A site made mostly of loops poses an awkward chemical problem: exposed backbone groups and charged side chains lie among aromatic rings and methionines, and a binder must cover the greasy parts without stranding the polar ones. The target here, a phage tail protein from Burkholderiaceae, presents such a surface to a 64-residue minibinder. All structures and outcomes below come from computation, not experiment.

Target sequence: MPAITIPTTVESTPTTFTPAFPFVAQTNDFDDVFACAAMLSGKKIEEVREIAIAKTRHPARGPYYLGEERIAALLAQFGLVASVYKEVTKVADLPDVALLLVDYHAEMEMGRHILFHRAKATHTPGTTIEYALDPAPWQKPTDRVRTNFKSIAGHWAIGIHAMGAKAGAGK

Starting binder: MTEEEKENVRIISYAVKLVLLKAFEELKKQAEKIEDEEEVDKLFKKLEENYQEISDYVSKLMAQ

Structure prediction before any mutation:
């Protein structure tokens, strides 16, 4: 099975762009991480769930909360390396691919994950586009792609890198 | 809905989610003590269906 290659560019015009990952919506309140993993891997969300159950000891029944260790174990099934949660102060500090924990309520220690991507714009050399894909089922299609990060401070992120990228030269 | 009302619905949905997580964790532990695996499967299937109904309702509210 080939390793997943993280895209570094997005097709763009001066006024719009096409996200580099196919959009996948959540099917319930608990599968935001599975939706993000589906977008990253190109797999259907049901297949991601089945992989989690079969390969990472994810429970087959009921609601769940995925902590950072289970998130990392899941993403490893797709050849991706995930960091621990790190607090975000500004968007520039994010790696090029990350899970953002947004709408975070600190007292409940609960939020929801969206998929962040920074990529080069094809329409203008040297220009990058920063965006997130928001899998929440209540998002209108026009709200699924987020480009405004003015209120990003105080949120958390898990950085994501392709596993082969760190070892690719030696293989 | 106003942005304040959407925020309040989100906070409520988080509280419901937390209660469900704690309740299902306990239910999973108690279900391990039941020898009839078919009845355990039926129980969890019914619980998941009821939760999905609640989740769908919350999503409709958040979409307004």

Each variant is built on the best design so far and compared with it.

## Variant 1: positions 17 and 55

The replacements are p.Lys17Trp and p.Ser55His. On binder helix 1, Lys17 hydrogen-bonds to the backbone of target Asp29 and lies against Phe30 and Met110; on helix 2, Ser55 also bonds to Asp29. The pair greatly underperforms the start in silico. No reliable binding arrangement emerges, perhaps because the rings fit poorly around Asp29.

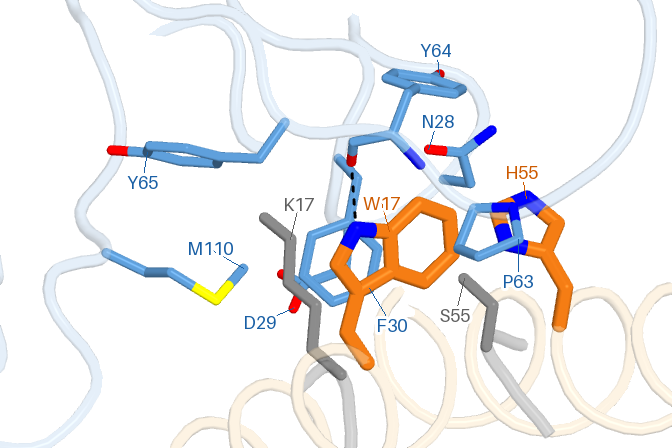
p.Lys17Trp and p.Ser55His, with old side chains gray, new ones orange, and target residues including Asp29, Phe30 and Met110 blue. Only one of the repeated predictions is pictured each time, with dashes for its possible hydrogen bonds; only those that persist from model to model count as bonds in the text.

## Variant 2: positions 10 and 18

In helix 1, p.Arg10Leu removes a salt bridge to target Asp103, while p.Leu18Ile reshapes a residue touching target Met110. This variant outperforms the start in silico, and both replacements are kept. Leu10 meets the target's Asp103 and Trp138, and Ile18 its Met108 and Met110. Broader nonpolar contact may outweigh the lost charge pair, though neither replacement can be credited alone.

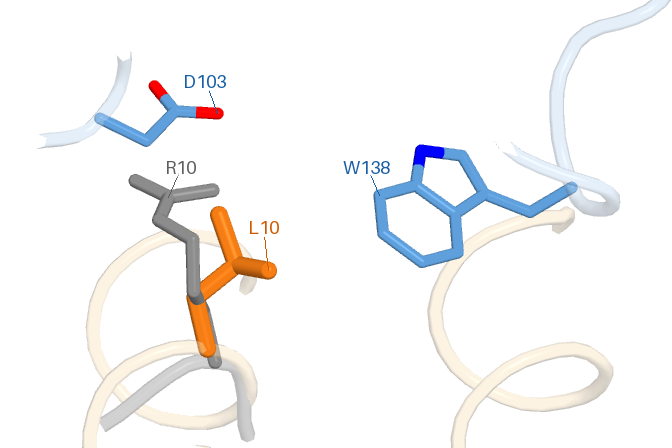
p.Arg10Leu beside target Asp103 and Trp138.

## Variant 3: position 20

Leu20, on helix 1, rests against target Phe30. With p.Leu20Ile, the design roughly matches the best so far in silico, and leucine stays. Isoleucine touches the same ring, so the branching seems to matter little.

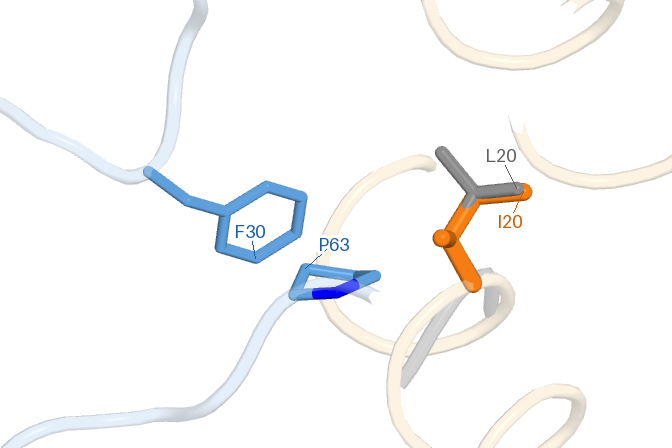
p.Leu20Ile near target Phe30 and Pro63.

## Variant 4: position 58

The replacement p.Val58Phe enlarges a helix 2 residue that has no consistent target contact. In silico it outperforms the best design so far and is carried forward. Phe58 only grazes target Asp29, while binder Glu48 gains contact with target Gly62. These small changes do not clearly explain the gain.

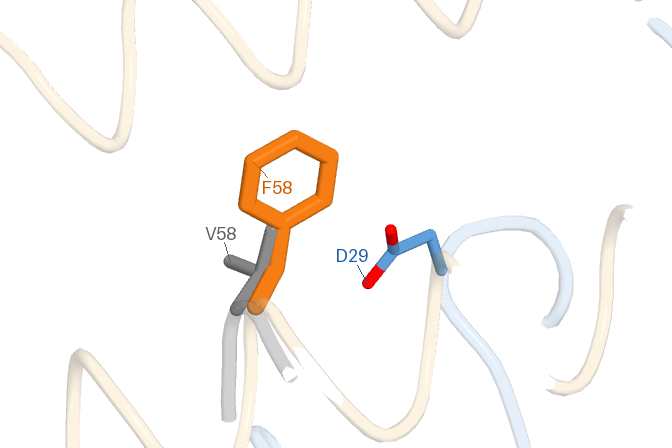
p.Val58Phe with target Asp29.

## Variant 5: positions 11 and 62

Here p.Ile11Tyr alters a helix 1 contact with target His105, and p.Met62Val a helix 2 contact with target Trp138. The combination underperforms in silico by a wide margin. Tyr11 reaches the target's His105 and Met108, but Val62 loses Trp138, and binder Lys17 and Gln52 lose hydrogen bonds to the target backbone. Valine may be too short, although tyrosine could share the blame.

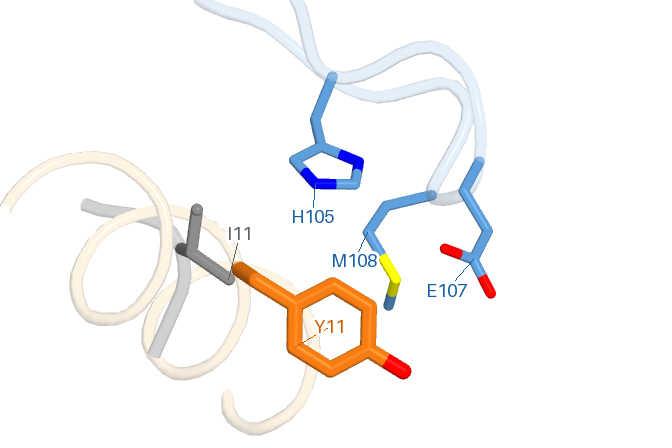
p.Ile11Tyr near target His105, Glu107 and Met108.

## Variant 6: positions 10 and 59

This variant combines p.Leu10Gln, against target Asp103, with p.Ser59Asn, where helix 2 brushes target Pro137 and Trp138. It underperforms in silico. Asn59 bonds to target Asp29 and touches Trp138, but Gln10 scarcely reaches Asp103, and the binder's Lys17 and Gln52 again lose their bonds to the target backbone. The new hydrogen bond apparently fails to cover those losses.

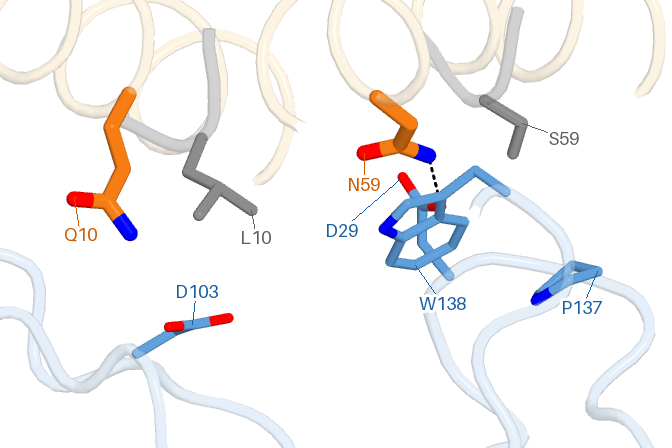
p.Ser59Asn and p.Leu10Gln among target Asp29, Asp103, Pro137 and Trp138.

## Variant 7: positions 17 and 21

Two helix 1 residues change through p.Lys17Ile and p.Leu21Tyr. Lys17 bonds to the target's Asp29 backbone, and Leu21 nestles among its Phe30, Pro63, Tyr64 and Tyr65. In silico, the result underperforms severely. The complex cannot be modelled with confidence; a lost hydrogen bond and crowding by tyrosine are plausible causes.

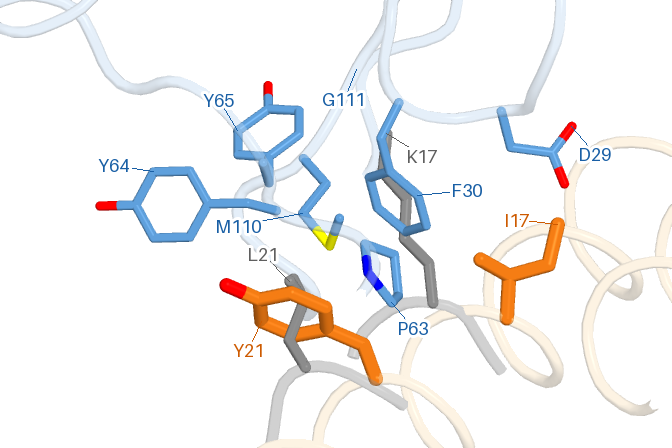
p.Leu21Tyr and p.Lys17Ile with target residues including Asp29, Phe30, Pro63 and Tyr64.

## Variant 8: position 30

The binder's Gln30, on helix 1, makes no lasting contact with the target. Applying p.Gln30Glu leaves performance about level in silico, so it is not kept. Glutamate also stays clear of the target, and a salt bridge appearing between binder Glu37 and target Arg61 brings no evident benefit.

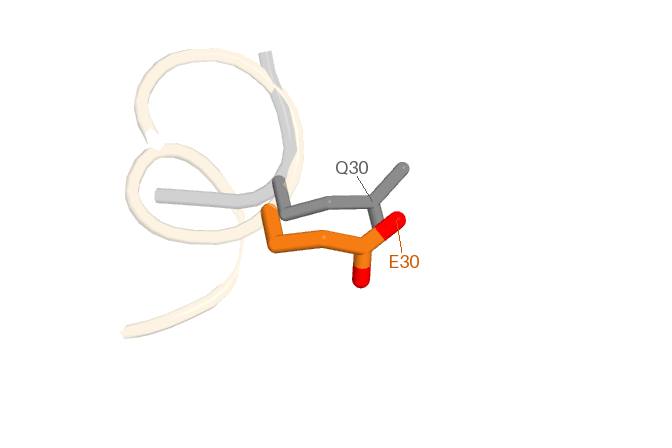
p.Gln30Glu, with no target residue near enough to draw.

## Variant 9: positions 44 and 58

On helix 2, p.Phe44His and p.Phe58Met replace a ring lying against target Arg61 and another skimming target Asp29. Together they underperform in silico. His44 hardly meets Arg61, Met58 has no stable target contact, and binder Asp41 loses its salt bridge to Arg61. Phenylalanine may support that arginine better than the smaller, more polar histidine, but the two effects are not separated.

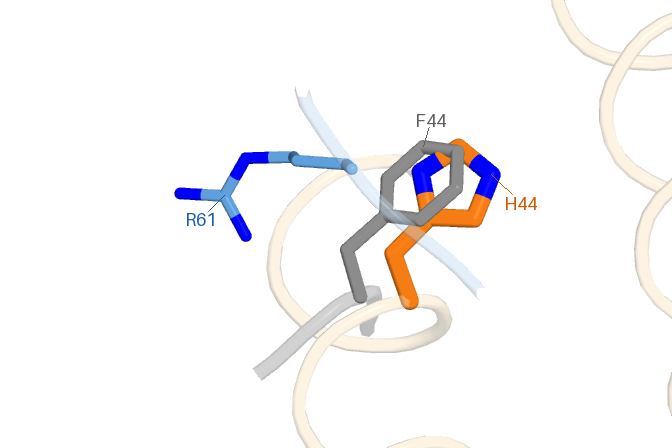
p.Phe44His beside target Arg61.

## Variant 10: position 17

Now p.Lys17Ile comes alone, removing the lysine that bonds to the target's Asp29 backbone and touches its Phe30 and Met110. The variant underperforms in silico. Ile17 contacts all three residues, but its side chain cannot donate a hydrogen bond, which suggests that bond matters. The milder loss than in variant 7 implies that Tyr21 added to the damage there.

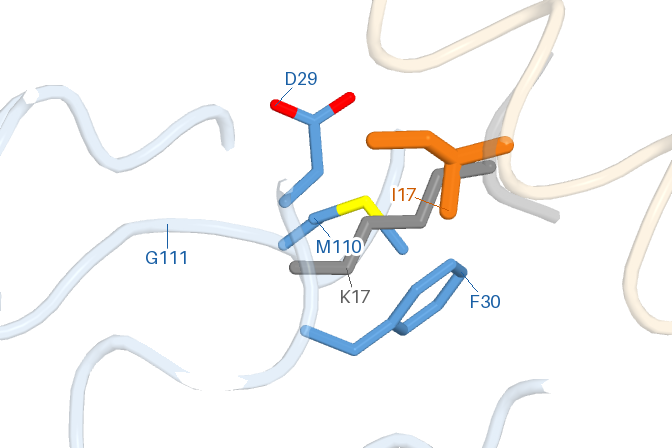
p.Lys17Ile among target Asp29, Phe30, Met110 and Gly111.

## Variant 11: position 20

With p.Leu20Glu, a charged residue replaces the leucine beside target Phe30. The outcome in silico is essentially a tie, and leucine is retained. Glu20 still touches the ring, probably through its methylene groups. As with isoleucine, this position looks tolerant.

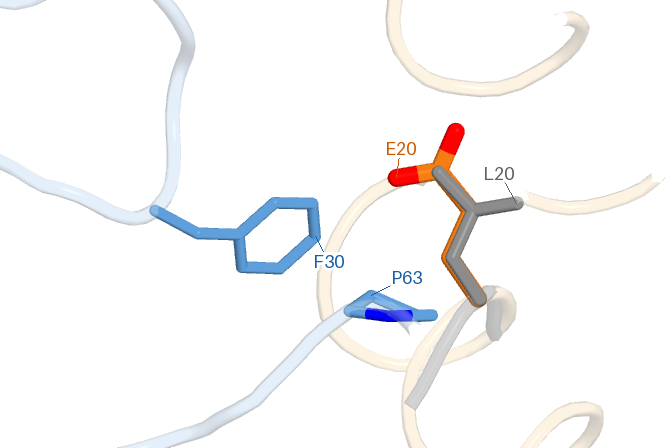
p.Leu20Glu near target Phe30 and Pro63.

## Variant 12: position 59

Binder Ser59 lies at the fringe of target Pro137 and Trp138, and p.Ser59Tyr makes it much larger. This underperforms the best design so far in silico. Tyr59 contacts both residues and hydrogen-bonds to the backbone and side chain of target Asp29. However, binder Gln52 and Ser55 lose bonds to the target backbone, and binder Tyr51 leaves target Pro63. The local gain may come at the cost of unseating helix 2.

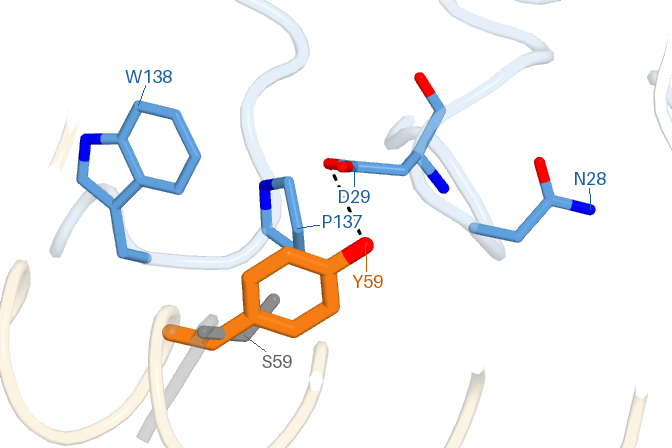
p.Ser59Tyr with target Asn28, Asp29, Pro137 and Trp138.

## Variant 13: position 59

A more compact replacement, p.Ser59Val, changes the same lightly engaged serine. In silico, it too underperforms. Val59 touches target Pro137, while binder Gln52 loses its bond to the backbone of target Thr27. That bond disappears in every variant that enlarges residue 59, suggesting that a small side chain fits best.

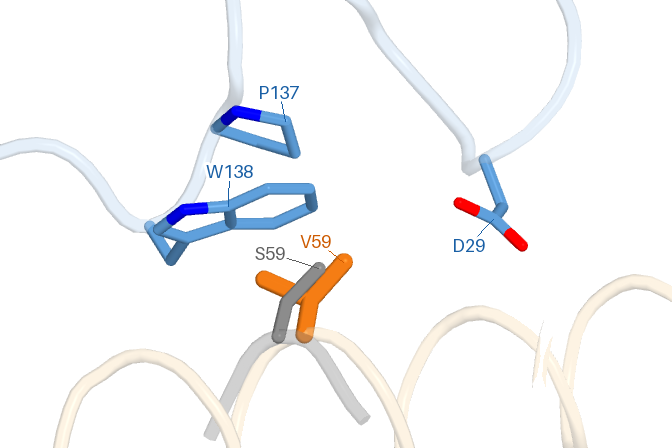
p.Ser59Val near target Asp29, Pro137 and Trp138.

## Variant 14: position 63

Near the end of helix 2, p.Ala63Val adds bulk to an alanine that sits against target Trp138. The design underperforms heavily in silico. Val63 keeps that contact, but Tyr51, Gln52 and Ser55 of the binder suffer the same losses as in variant 12. Alanine probably permits a close approach that branched valine obstructs.

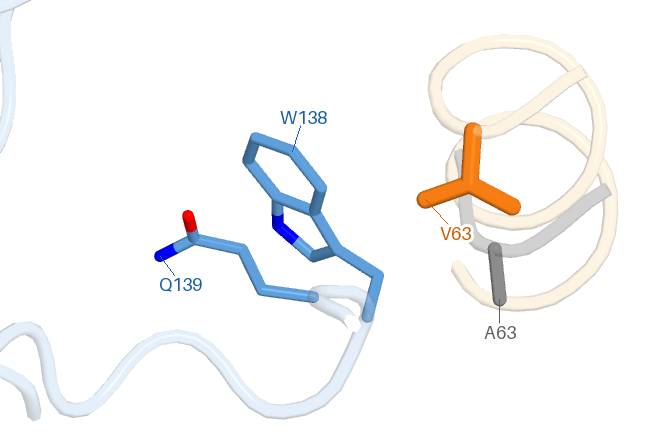
p.Ala63Val beside target Trp138 and Gln139.

## Variant 15: position 24

Phe24 on helix 1 covers target Gly62 and Pro63, and p.Phe24Trp widens its ring. The variant performs about equally in silico and is not adopted. Trp24 covers the same residues, so its extra area seems to add nothing useful.

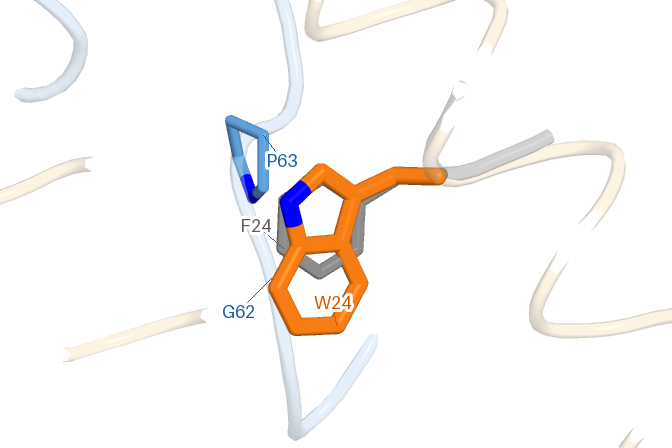
p.Phe24Trp with target Gly62 and Pro63.

## Variant 16: positions 14 and 28

Helix 1 receives p.Tyr14Phe and p.Lys28Glu. Tyr14 bonds to the target's Asp103 backbone amid its His105, Met108, Met110 and Gly111, while Lys28 lightly contacts target Pro59 and Arg61. The pair underperforms in silico. Phe14 keeps most ring contacts but lacks the hydrogen bond, and Glu28 forms a salt bridge with Arg61. The missing hydroxyl is a likely cause, though it is not tested alone.

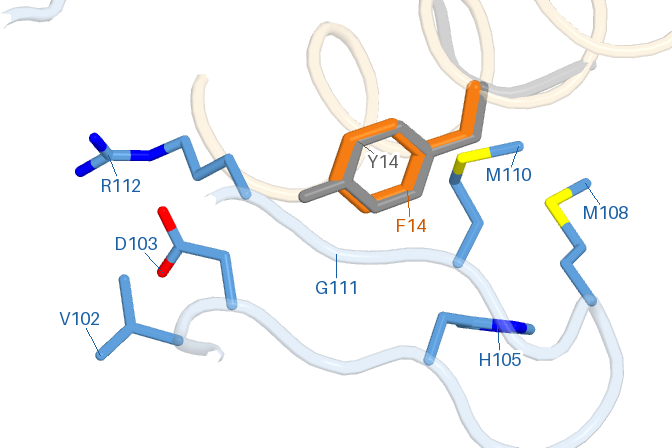
p.Tyr14Phe among target residues including Asp103, His105, Met110 and Gly111.

## Variant 17: position 47

Leu47 on helix 2 has no persistent partner on the target. The p.Leu47Phe variant outperforms the best design so far in silico and takes its place. Phe47 reaches target Pro63. Aromatic faces pair well with proline rings, which plausibly explains the gain.

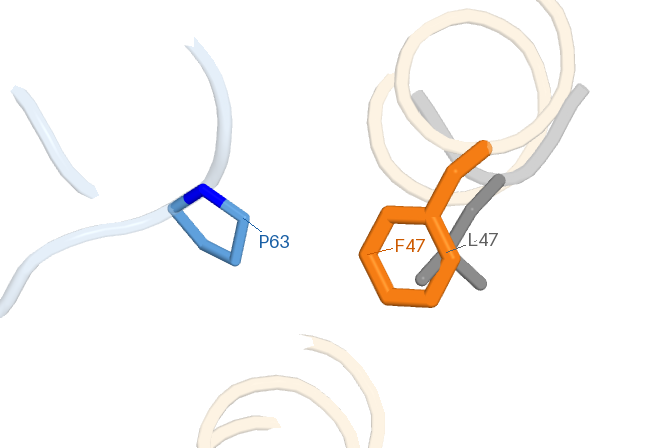
p.Leu47Phe beside target Pro63.

## Variant 18: position 62

The replacement p.Met62Tyr puts a ring where the binder's methionine leans on target Trp138. In silico, it underperforms sharply. Tyr62 still touches Trp138, but binder Leu10 no longer does. Flexible methionine may share this tryptophan more easily, although the contacts hardly account for so large a drop.

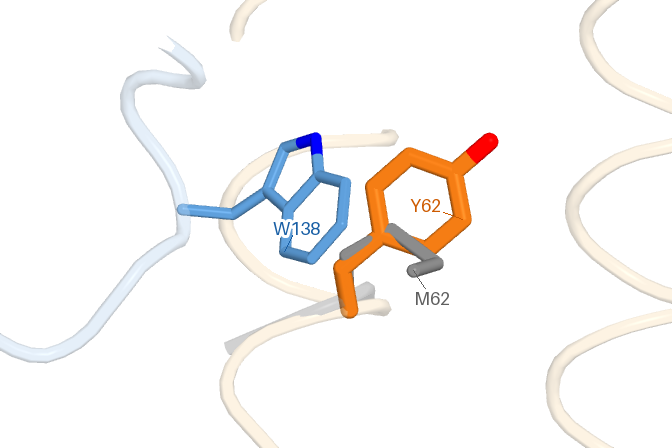
p.Met62Tyr next to target Trp138.

## The resulting design

The best design overall is variant 17, carrying p.Arg10Leu, p.Leu18Ile, p.Leu47Phe and p.Val58Phe. It far outperforms the start in silico, and its interface is predicted with confidence.

Final binder: MTEEEKENVLIISYAVKIVLLKAFEELKKQAEKIEDEEEVDKLFKKFEENYQEISDYFSKLMAQ

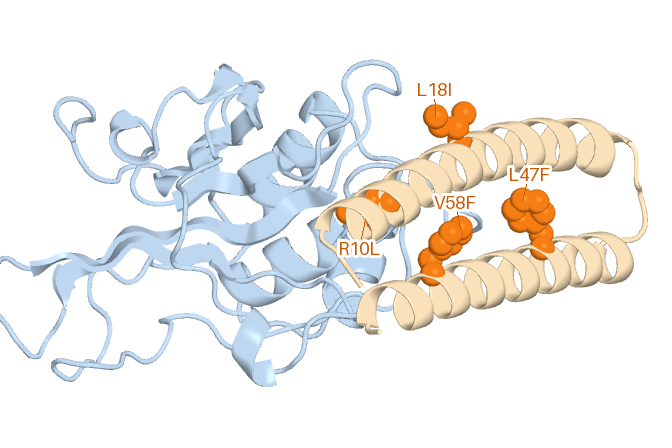
The whole final complex, with the target pale blue, the binder pale orange and side chains that differ from the start as orange spheres.

## What this target wants

The predictions favor nonpolar coverage combined with hydrogen bonds to the target's loop backbone. On helix 1, that means donors at Tyr14 and Lys17, reaching target Asp103 and Asp29. Around them, aliphatic Leu10, Ile11, Ile18 and Leu21 meet the target's Trp138, His105, Met108 and Phe30, respectively. Binder position 24 accepts either aromatic residue tried, and position 20 tolerates even a charge.

On helix 2, the favored arrangement sets Asp41 and Phe44 against target Arg61, and the rings of Phe47 and Tyr51 against target Pro63. Polar Gln52 and Ser55 bond to the target loop from Thr27 to Asp29. Phenylalanine is preferred at binder position 58, for unclear reasons. Near target Trp138, the models favor small residues at 59 and 63 and flexible methionine at 62.

The predictions argue against extra bulk at 59, 62 or 63 and against removing the donor at 17. Less directly, they disfavor tyrosine at 21 and losing the hydroxyl at 14. Above all, they warn against gaining a local contact at the expense of existing hydrogen bonds to the target backbone.